# Shaping a nanobody against a DUF695 protein

The target is a DUF695 domain-containing protein from Actinomycetota, and the sequence shown may be one domain of it. The binder is a 117-residue nanobody (VHH).

Target sequence: MRAYLPVTAEEISNFMFTESMECGPLYAPTIKFLTANNDMDDEQGEYILSMLAADEALEMRTNPAGPAFILALEVTDSQIAEHGENFINLLENARWEDVHCAFLVSPDGEELTWFATQEISQSLPQWLAT

Starting nanobody: QLQLVESGGGLVQAGGSLRLSCTASGSSDAMGWFRQGPGKEREFVAVIADDGGSTYYVDSVKGRFTISRDNAKNTLYLQMNSLKSEDTAVYYCAAWIPTGNIIRTYWGKGTRVTVSS

Folding the sequences together gives this model.
Amino acid sequence: MRAYLPVTAEEISNFMFTESMECGPLYAPTIKFLTANNDMDDEQGEYILSMLAADEALEMRTNPAGPAFILALEVTDSQIAEHGENFINLLENARWEDVHCAFLVSPDGEELTWFATQEISQSLPQWLAT
Amino acid sequence: QLQLVESGGGLVQAGGSLRLSCTASGSSDAMGWFRQGPGKEREFVAVIADDGGSTYYVDSVKGRFTISRDNAKNTLYLQMNSLKSEDTAVYYCAAWIPTGNIIRTYWGKGTRVTVSS
């Protein structure tokens, strides 16, 4: 299950260093979210859930005029404590090994730029400086 | 730049029906509807796949609202039946276009729906 976690650049930095993060709810394709007249595919789920995560991430910014950030995690059912309407809570801290990618959210919220996990470390100094 | 223009909003009594339209200036991937009620945050309403096959709805509108699209006209629809006062909002059309490693979301200006009780 891919889950979307709104974060700050500082939180990403700490998470990379400690490899563990206590986090709030993650946006995820729960059973309630996927219940529809016709099943939603993974791509459509990504658009909706990443946009909801982006809206929250924009509210969390330390610089309100700067970009915002999302981590996408791959988690298993055994890691999930609670399934909400469009979110999950984890049983334990999020693990850096479960991070699949990051999205940079443009300041106006209209663009999400995808970064592979190995690209995050190269970009993080620039993200922290914003 | 993709342009999105909504129409079909208005004043309707509870239990009534409206059909919203959103005409896009070009093709896109998935399209959807969002709404923002008075004093509320923007919320998801419905989404439809690029081929018109798969749909998804928020629980509060299931069985009452139907999303559809006509790709020949680049037009998105929302048929709203059995309207409730809670459905009062500005309704926004959204479209997603992926290009390389960027996903861009385009928004319309919105169309106002008022449901009187």

Numbering runs sequentially along each chain and follows no antibody scheme. The site on the target includes a helix bearing Q44, Y47, I48 and M51, the stretch from I31 to D41 before it, and a largely extended segment from E110 to W114.

All structures and binding effects here come from computer modelling, not measurement. Each candidate makes one swap in the baseline, the best design so far.

## 1. W96→I

Binder W96, at the start of the CDR3 loop, rests against target Y47 and I48. Is the effect of W96→I on affinity positive, negative, or null?

Prediction: Negative, so the starting design remains the baseline. Isoleucine touches target Y47 and M51 but misses I48, and binder D29 and A30 stop packing against Y47. The broad tryptophan ring probably fills this space and supports the contacts around it.

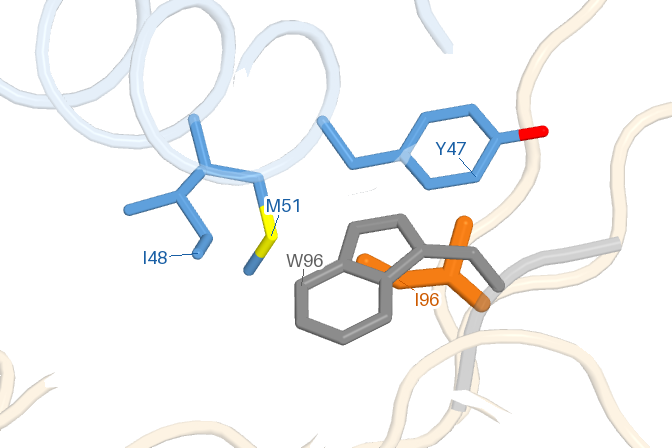
W96→I, with the old side chain in gray, the new one in orange, and target Y47, I48 and M51 in blue. Here and below, any dashes link polar atoms that lie close in one sampled model; the text follows the consensus of the predictions, so the two can differ.

## 2. Y56→M

Binder Y56, on the strand leaving CDR2, lies against target F33, A36 and M40. Does Y56→M sacrifice binding strength?

Prediction: No, strength improves, and this becomes the baseline. Methionine keeps target F33 and M40, gives up A36, and reaches N37 and I48. Binder S54 adds a backbone hydrogen bond to target Q44, and binder K62 meets target A36. A flexible, nonpolar chain may fit between loop and helix better than a rigid ring.

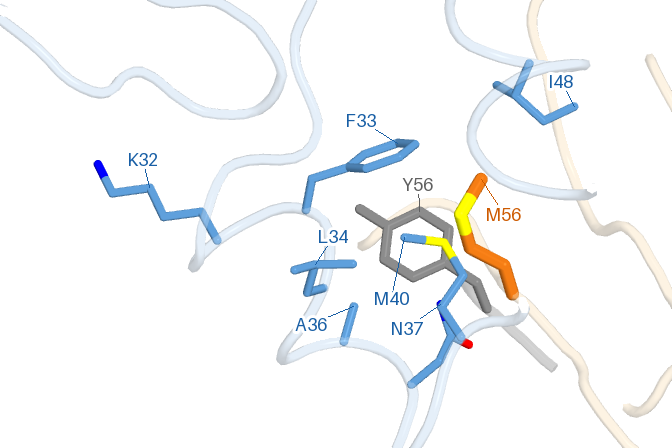
Y56→M among target F33, A36, N37, M40 and I48.

## 3. S54→I

In CDR2, binder S54 hydrogen-bonds to the backbone of target D39 and, through its own backbone, to target Q44. Is binding gained or reduced with S54→I?

Prediction: Reduced, and serine stays. Isoleucine leans on target M40, but both hydrogen bonds disappear. The added nonpolar contact seems too little to repay their loss.

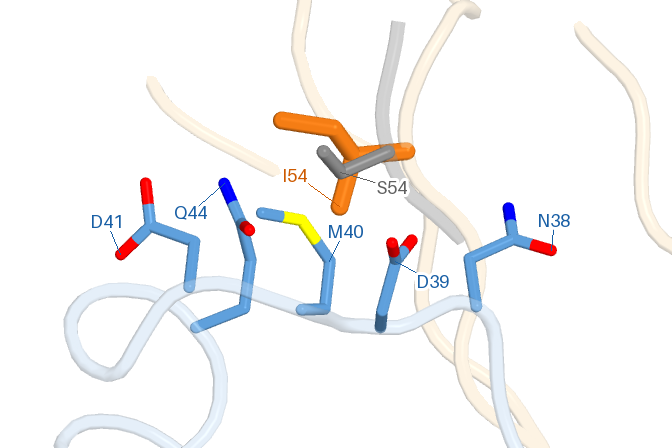
S54→I beside target D39, M40 and Q44.

## 4. S54→M

The same binder serine, bonded to target D39 and Q44, now becomes methionine. Is binding to the target worse or better with S54→M?

Prediction: Worse, so the baseline holds. Methionine also trades both bonds for contact with target M40. Since branched and unbranched replacements fare alike, this spot probably suits a small polar residue.

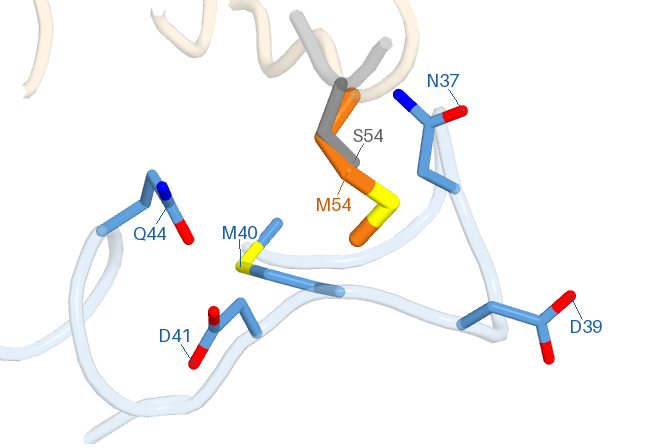
S54→M near target N37, D39, M40 and Q44.

## 5. A30→F

Binder A30, in CDR1, sets its methyl group against target Y47. Put plainly, does A30→F help or harm binding?

Prediction: It harms binding severely, and alanine is kept. The nanobody cannot be placed reliably on the target, leaving no new contacts to read. A phenyl ring may simply be too large for the space beside the helix.

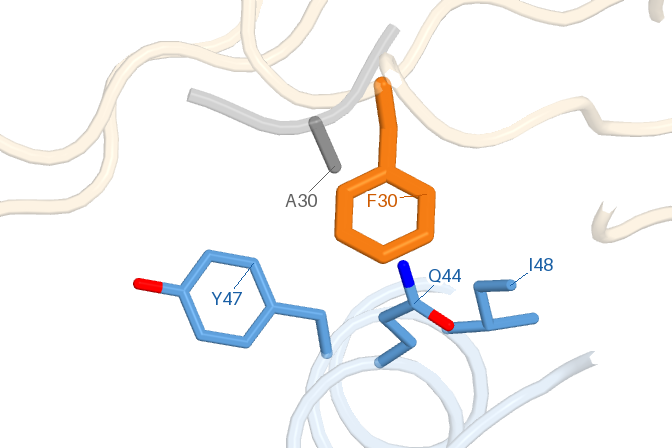
A30→F with target Q44, Y47 and I48.

## 6. D29→W

Binder D29, also in CDR1, touches and hydrogen-bonds to target Y47, while sitting near the like charge of target E43. Is the effect of D29→W on affinity positive, negative, or null?

Prediction: Strongly negative, and the swap is dropped. No trustworthy bound arrangement emerges. Tryptophan removes the negative charge, but its bulk plausibly crowds this edge of the interface.

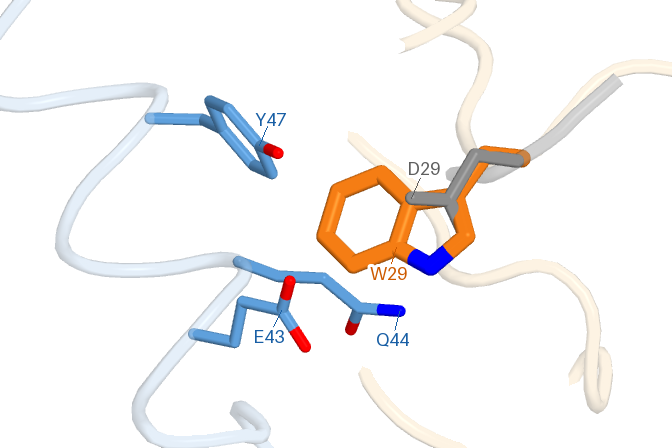
D29→W next to target E43, Q44 and Y47.

## 7. W96→V

In the current baseline, binder W96 spans Y47, I48 and M51 on the target helix. Does W96→V sacrifice binding strength?

Prediction: Yes, strength is sacrificed, so tryptophan stays. Valine reaches only target Y47, and binder D29 loses its packing against that ring. Like isoleucine, valine appears too small to cover this hydrophobic face.

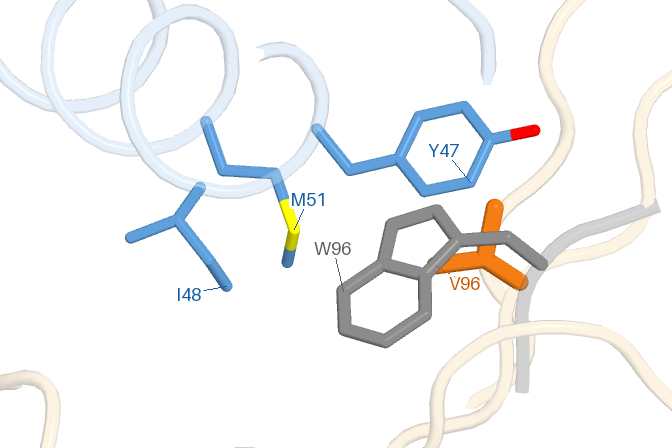
W96→V facing target Y47, I48 and M51.

## 8. I48→V

The binder's own I48, at the base of CDR2, only grazes target Q44. Is binding gained or reduced with I48→V?

Prediction: Neither; it is about the same, and the baseline stands. Valine brushes target Q44 just as lightly. Trimming one carbon probably matters little where the side chain contributes so little to the interface.

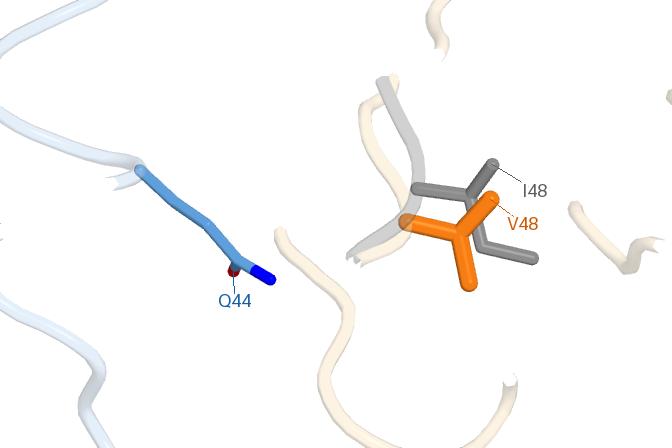
The binder's I48→V swap beside target Q44.

## 9. D29→I

Binder D29 contacts and hydrogen-bonds to target Y47, with the acidic target E43 nearby. Is binding to the target worse or better with D29→I?

Prediction: Neither; it is essentially unchanged, and the swap is not adopted. Isoleucine makes no lasting target contact. Binder F44 gains packing with target L34, and binder G53 and T55 gain backbone hydrogen bonds to target N38 and N37, respectively. However, binder S54 loses both its bonds and binder M56 leaves target F33, so gains and losses may cancel.

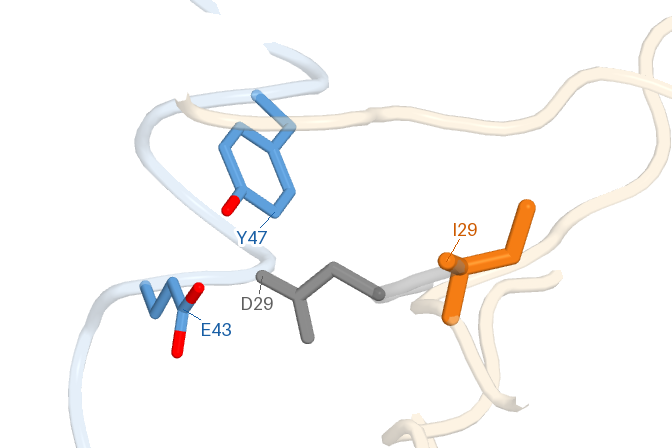
D29→I with target E43 and Y47.

## 10. I102→N

Binder I102, in CDR3, lies across E111 and T113 on the target strand. In plain terms, does I102→N help or harm binding?

Prediction: It harms binding, and isoleucine remains. Asparagine keeps target T113 and bonds to the backbone of target W114, but loses E111. Meanwhile binder N101 loses both its hydrogen bonds to W114. Isoleucine, which favors extended backbones, probably helps keep CDR3 aligned with the strand.

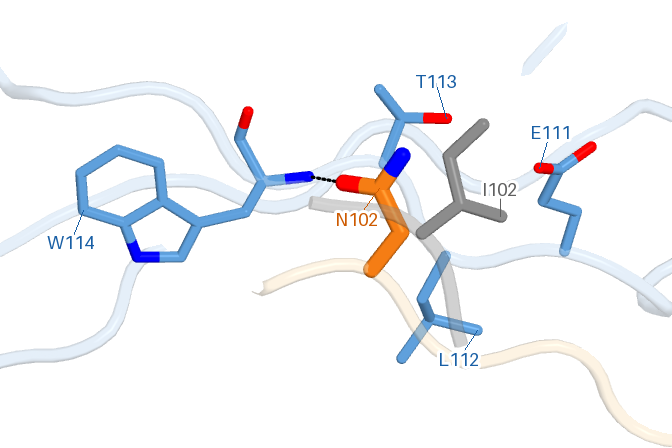
I102→N along target E111, L112, T113 and W114.

## 11. D29→G

Binder D29, still against target Y47 and close to target E43, now has its side chain removed. Is the effect of D29→G on affinity positive, negative, or null?

Prediction: Positive, and the baseline now carries D29→G/Y56→M. Glycine has no stable target contact, but binder F44 meets target L34 and binder T55 bonds to target N37 through backbone and side-chain interactions. Binder S54, M56 and K62 lose contact with target D39, F33 and A36, respectively.

Charge removal alone is an unlikely explanation, since isoleucine and tryptophan remove it too. Glycine may give the nanobody room to settle while retaining the bond from binder S54 to target Q44, which is lost with isoleucine.

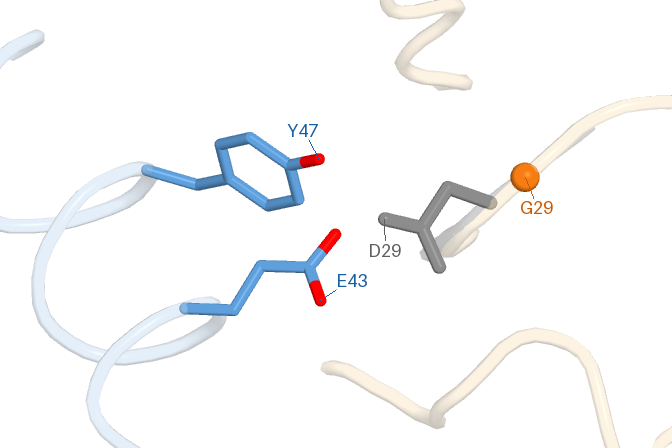
D29→G near target E43 and Y47.

## 12. N101→L

Binder N101, in CDR3, rests on target W114 and hydrogen-bonds to its backbone through both main chain and side chain. Does N101→L sacrifice binding strength?

Prediction: Yes, a great deal, and the baseline is retained. Modelling finds no dependable complex. Leucine is similar in size to asparagine, but its side chain cannot hydrogen-bond, which may leave the exposed edge of the target strand without a partner.

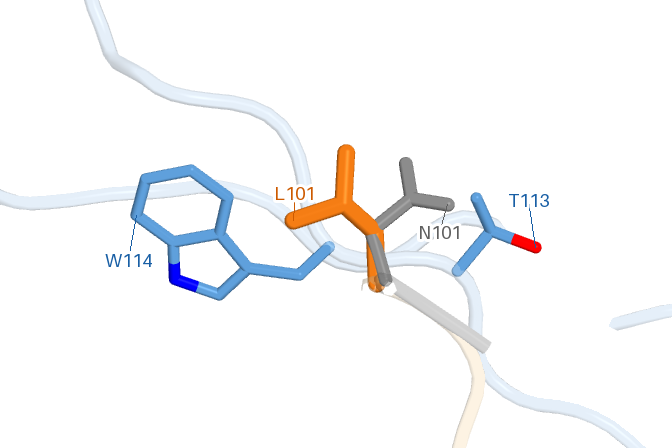
N101→L beside target T113 and W114.

## 13. V47→A

Binder V47, on the strand entering CDR2, presses against target Q44 and I48. Is binding gained or reduced with V47→A?

Prediction: Reduced, so valine stays. Alanine only skims those two residues, and binder W96 also loses contact with target I48. The shorter side chain likely leaves a gap that loosens packing on the helix.

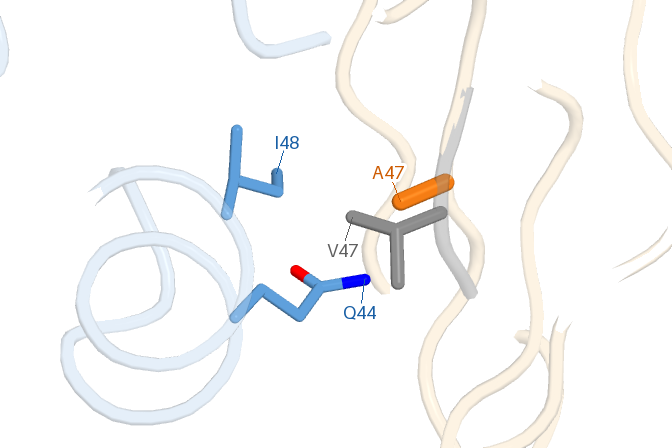
V47→A opposite target Q44 and I48.

## 14. M56→Y

Binder M56 now nestles among target L34, M40, Q44 and I48, and this swap restores the starting residue. Is binding to the target worse or better with M56→Y?

Prediction: Far worse, and methionine is kept. No convincing placement is found, although the starting design accommodates tyrosine. The fit adopted with binder G29 may leave less room for a rigid ring, suggesting that a swap's cost depends on the rest of the design.

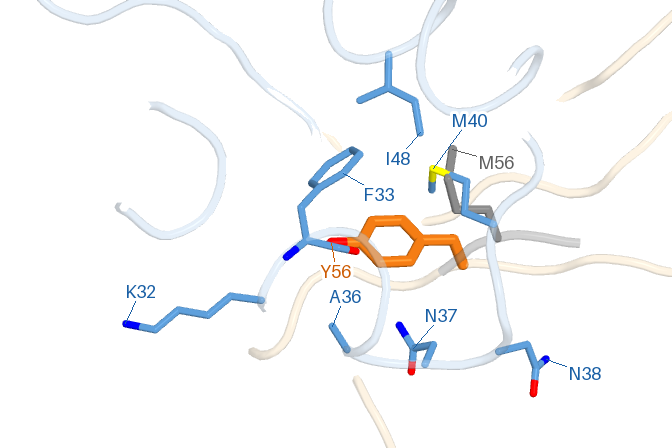
M56→Y among target F33, A36, N37, M40 and I48.

## 15. T55→P

Binder T55, in CDR2, pairs backbone to backbone with target N37 and makes a further hydrogen bond to it. Simply put, does T55→P help or harm binding?

Prediction: It harms binding greatly, and threonine remains. Proline holds no persistent target contact. Binder Y57 loses its backbone pairing with target T35, and binder F44 and V58 part from target L34 and F33, although binder M56 regains F33. Proline lacks both a backbone NH and a hydroxyl, which probably unravels the pairing along this stretch.

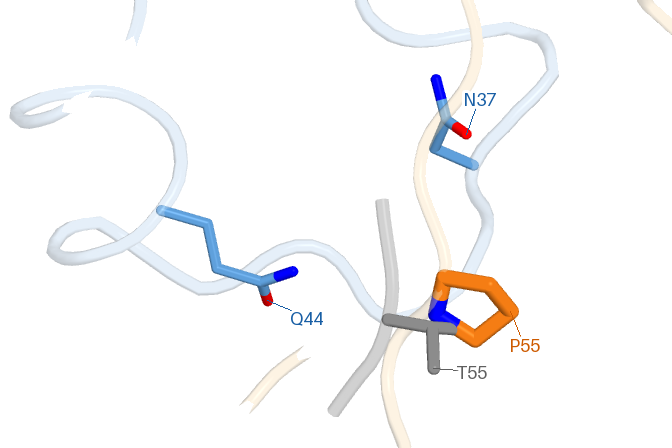
T55→P with target N37 and Q44.

## 16. N101→R

Binder N101 sits against target W114 and hydrogen-bonds to its backbone. Is the effect of N101→R on affinity positive, negative, or null?

Prediction: Null, or nearly so, and the baseline keeps asparagine. Arginine preserves the hydrogen bonds, packs against target T113 instead of W114, and forms a salt bridge with target E119. Set beside leucine, this suggests that hydrogen bonding matters more than size here. The salt bridge brings no evident benefit, perhaps because ordering a long, charged side chain has its own cost.

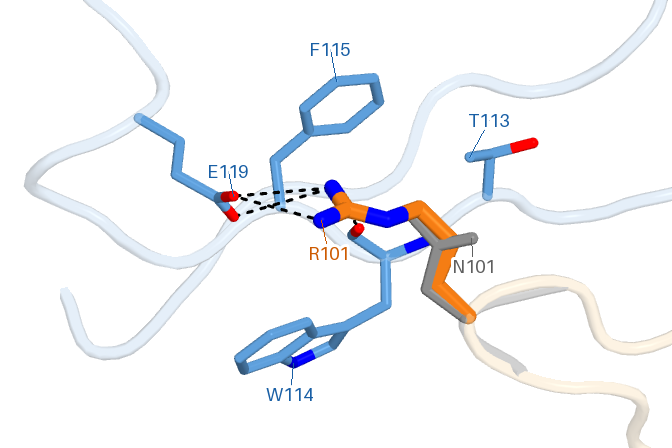
N101→R near target T113, W114, F115 and E119.

## 17. I102→N

With G29 in the baseline, binder I102 still covers target E111 and T113. Does I102→N sacrifice binding strength in this setting?

Prediction: Yes, heavily, so the swap is discarded. This time the model cannot settle on a credible complex. Poorer alignment with the target strand is again plausible, but the contacts do not explain why the penalty is larger.

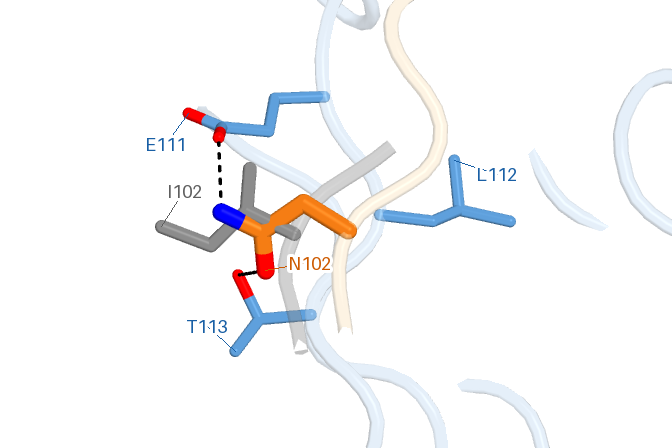
I102→N beside target E111, L112 and T113.

## 18. W96→V

Binder W96 continues to bridge target Y47, I48 and M51 in the baseline carrying G29. Is binding gained or reduced with W96→V here?

Prediction: Sharply reduced, and tryptophan is retained. Valine touches only target Y47, and the nanobody shifts. Binder A30, F44 and V47 lose their packing against target Y47, L34 and Q44, respectively. New contacts from binder E41 to target E59, and from binder M56 to target F33 and N37, do not compensate. The large ring appears to anchor the nanobody's orientation.

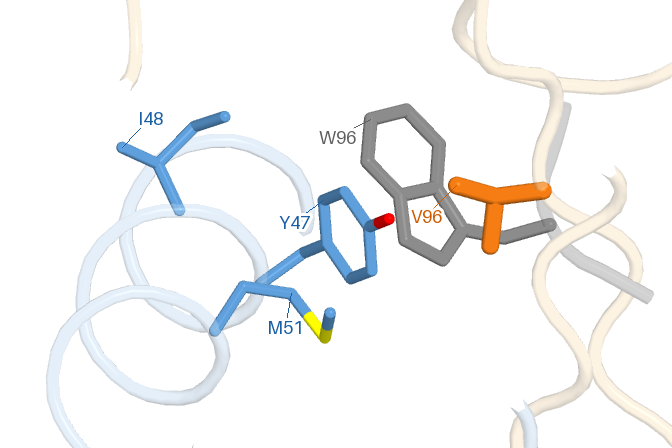
W96→V against target Y47, I48 and M51.

## Which design comes out best?

The best design carries D29→G/Y56→M. It is predicted to bind far better than the starting nanobody, and its interface is modelled with confidence.

Final nanobody: QLQLVESGGGLVQAGGSLRLSCTASGSSGAMGWFRQGPGKEREFVAVIADDGGSTMYVDSVKGRFTISRDNAKNTLYLQMNSLKSEDTAVYYCAAWIPTGNIIRTYWGKGTRVTVSS

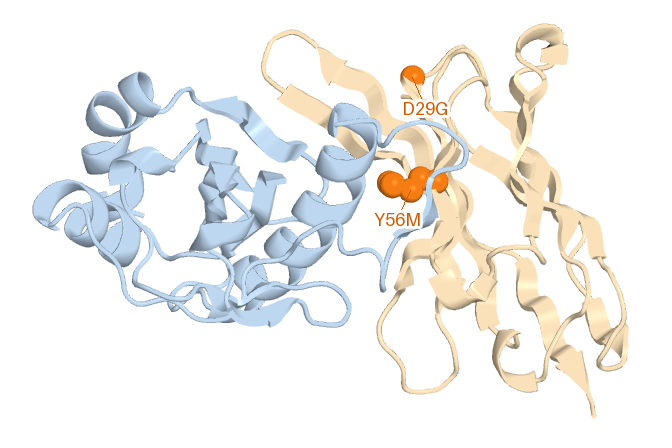
The whole final complex, with the target in pale blue, the binder in pale orange, and the changes from the start, D29→G/Y56→M, as orange spheres.

## What does this target want from a binder?

On the target helix, the predictions favor close hydrophobic cover of Y47, I48 and M51. That calls for a large aromatic at binder 96 and valine's bulk at binder 47, while flexible methionine at binder 56 links the helix to the preceding stretch. Binder F34, F44 and W107 add packing, and binder R42 forms a salt bridge with target D55, though no swap tests these.

On either side, the predictions favor backbone pairing. Binder T55, Y57 and D59 pair with target N37, T35 and F33, and binder N101, I103 and T105 pair with target W114, L112 and E110. In these segments the binder does best with a small polar serine at 54, threonine at 55, a hydrogen-bond donor such as asparagine or arginine at 101, and a branched, nonpolar isoleucine at 102. In CDR1, small residues are favored: glycine at 29 and alanine at 30.

The predictions argue against bulky rings at binder 29 and 30, tyrosine at 56, smaller side chains at 47 and 96, hydrophobic replacements at 54 and 101, proline at 55, and asparagine at 102.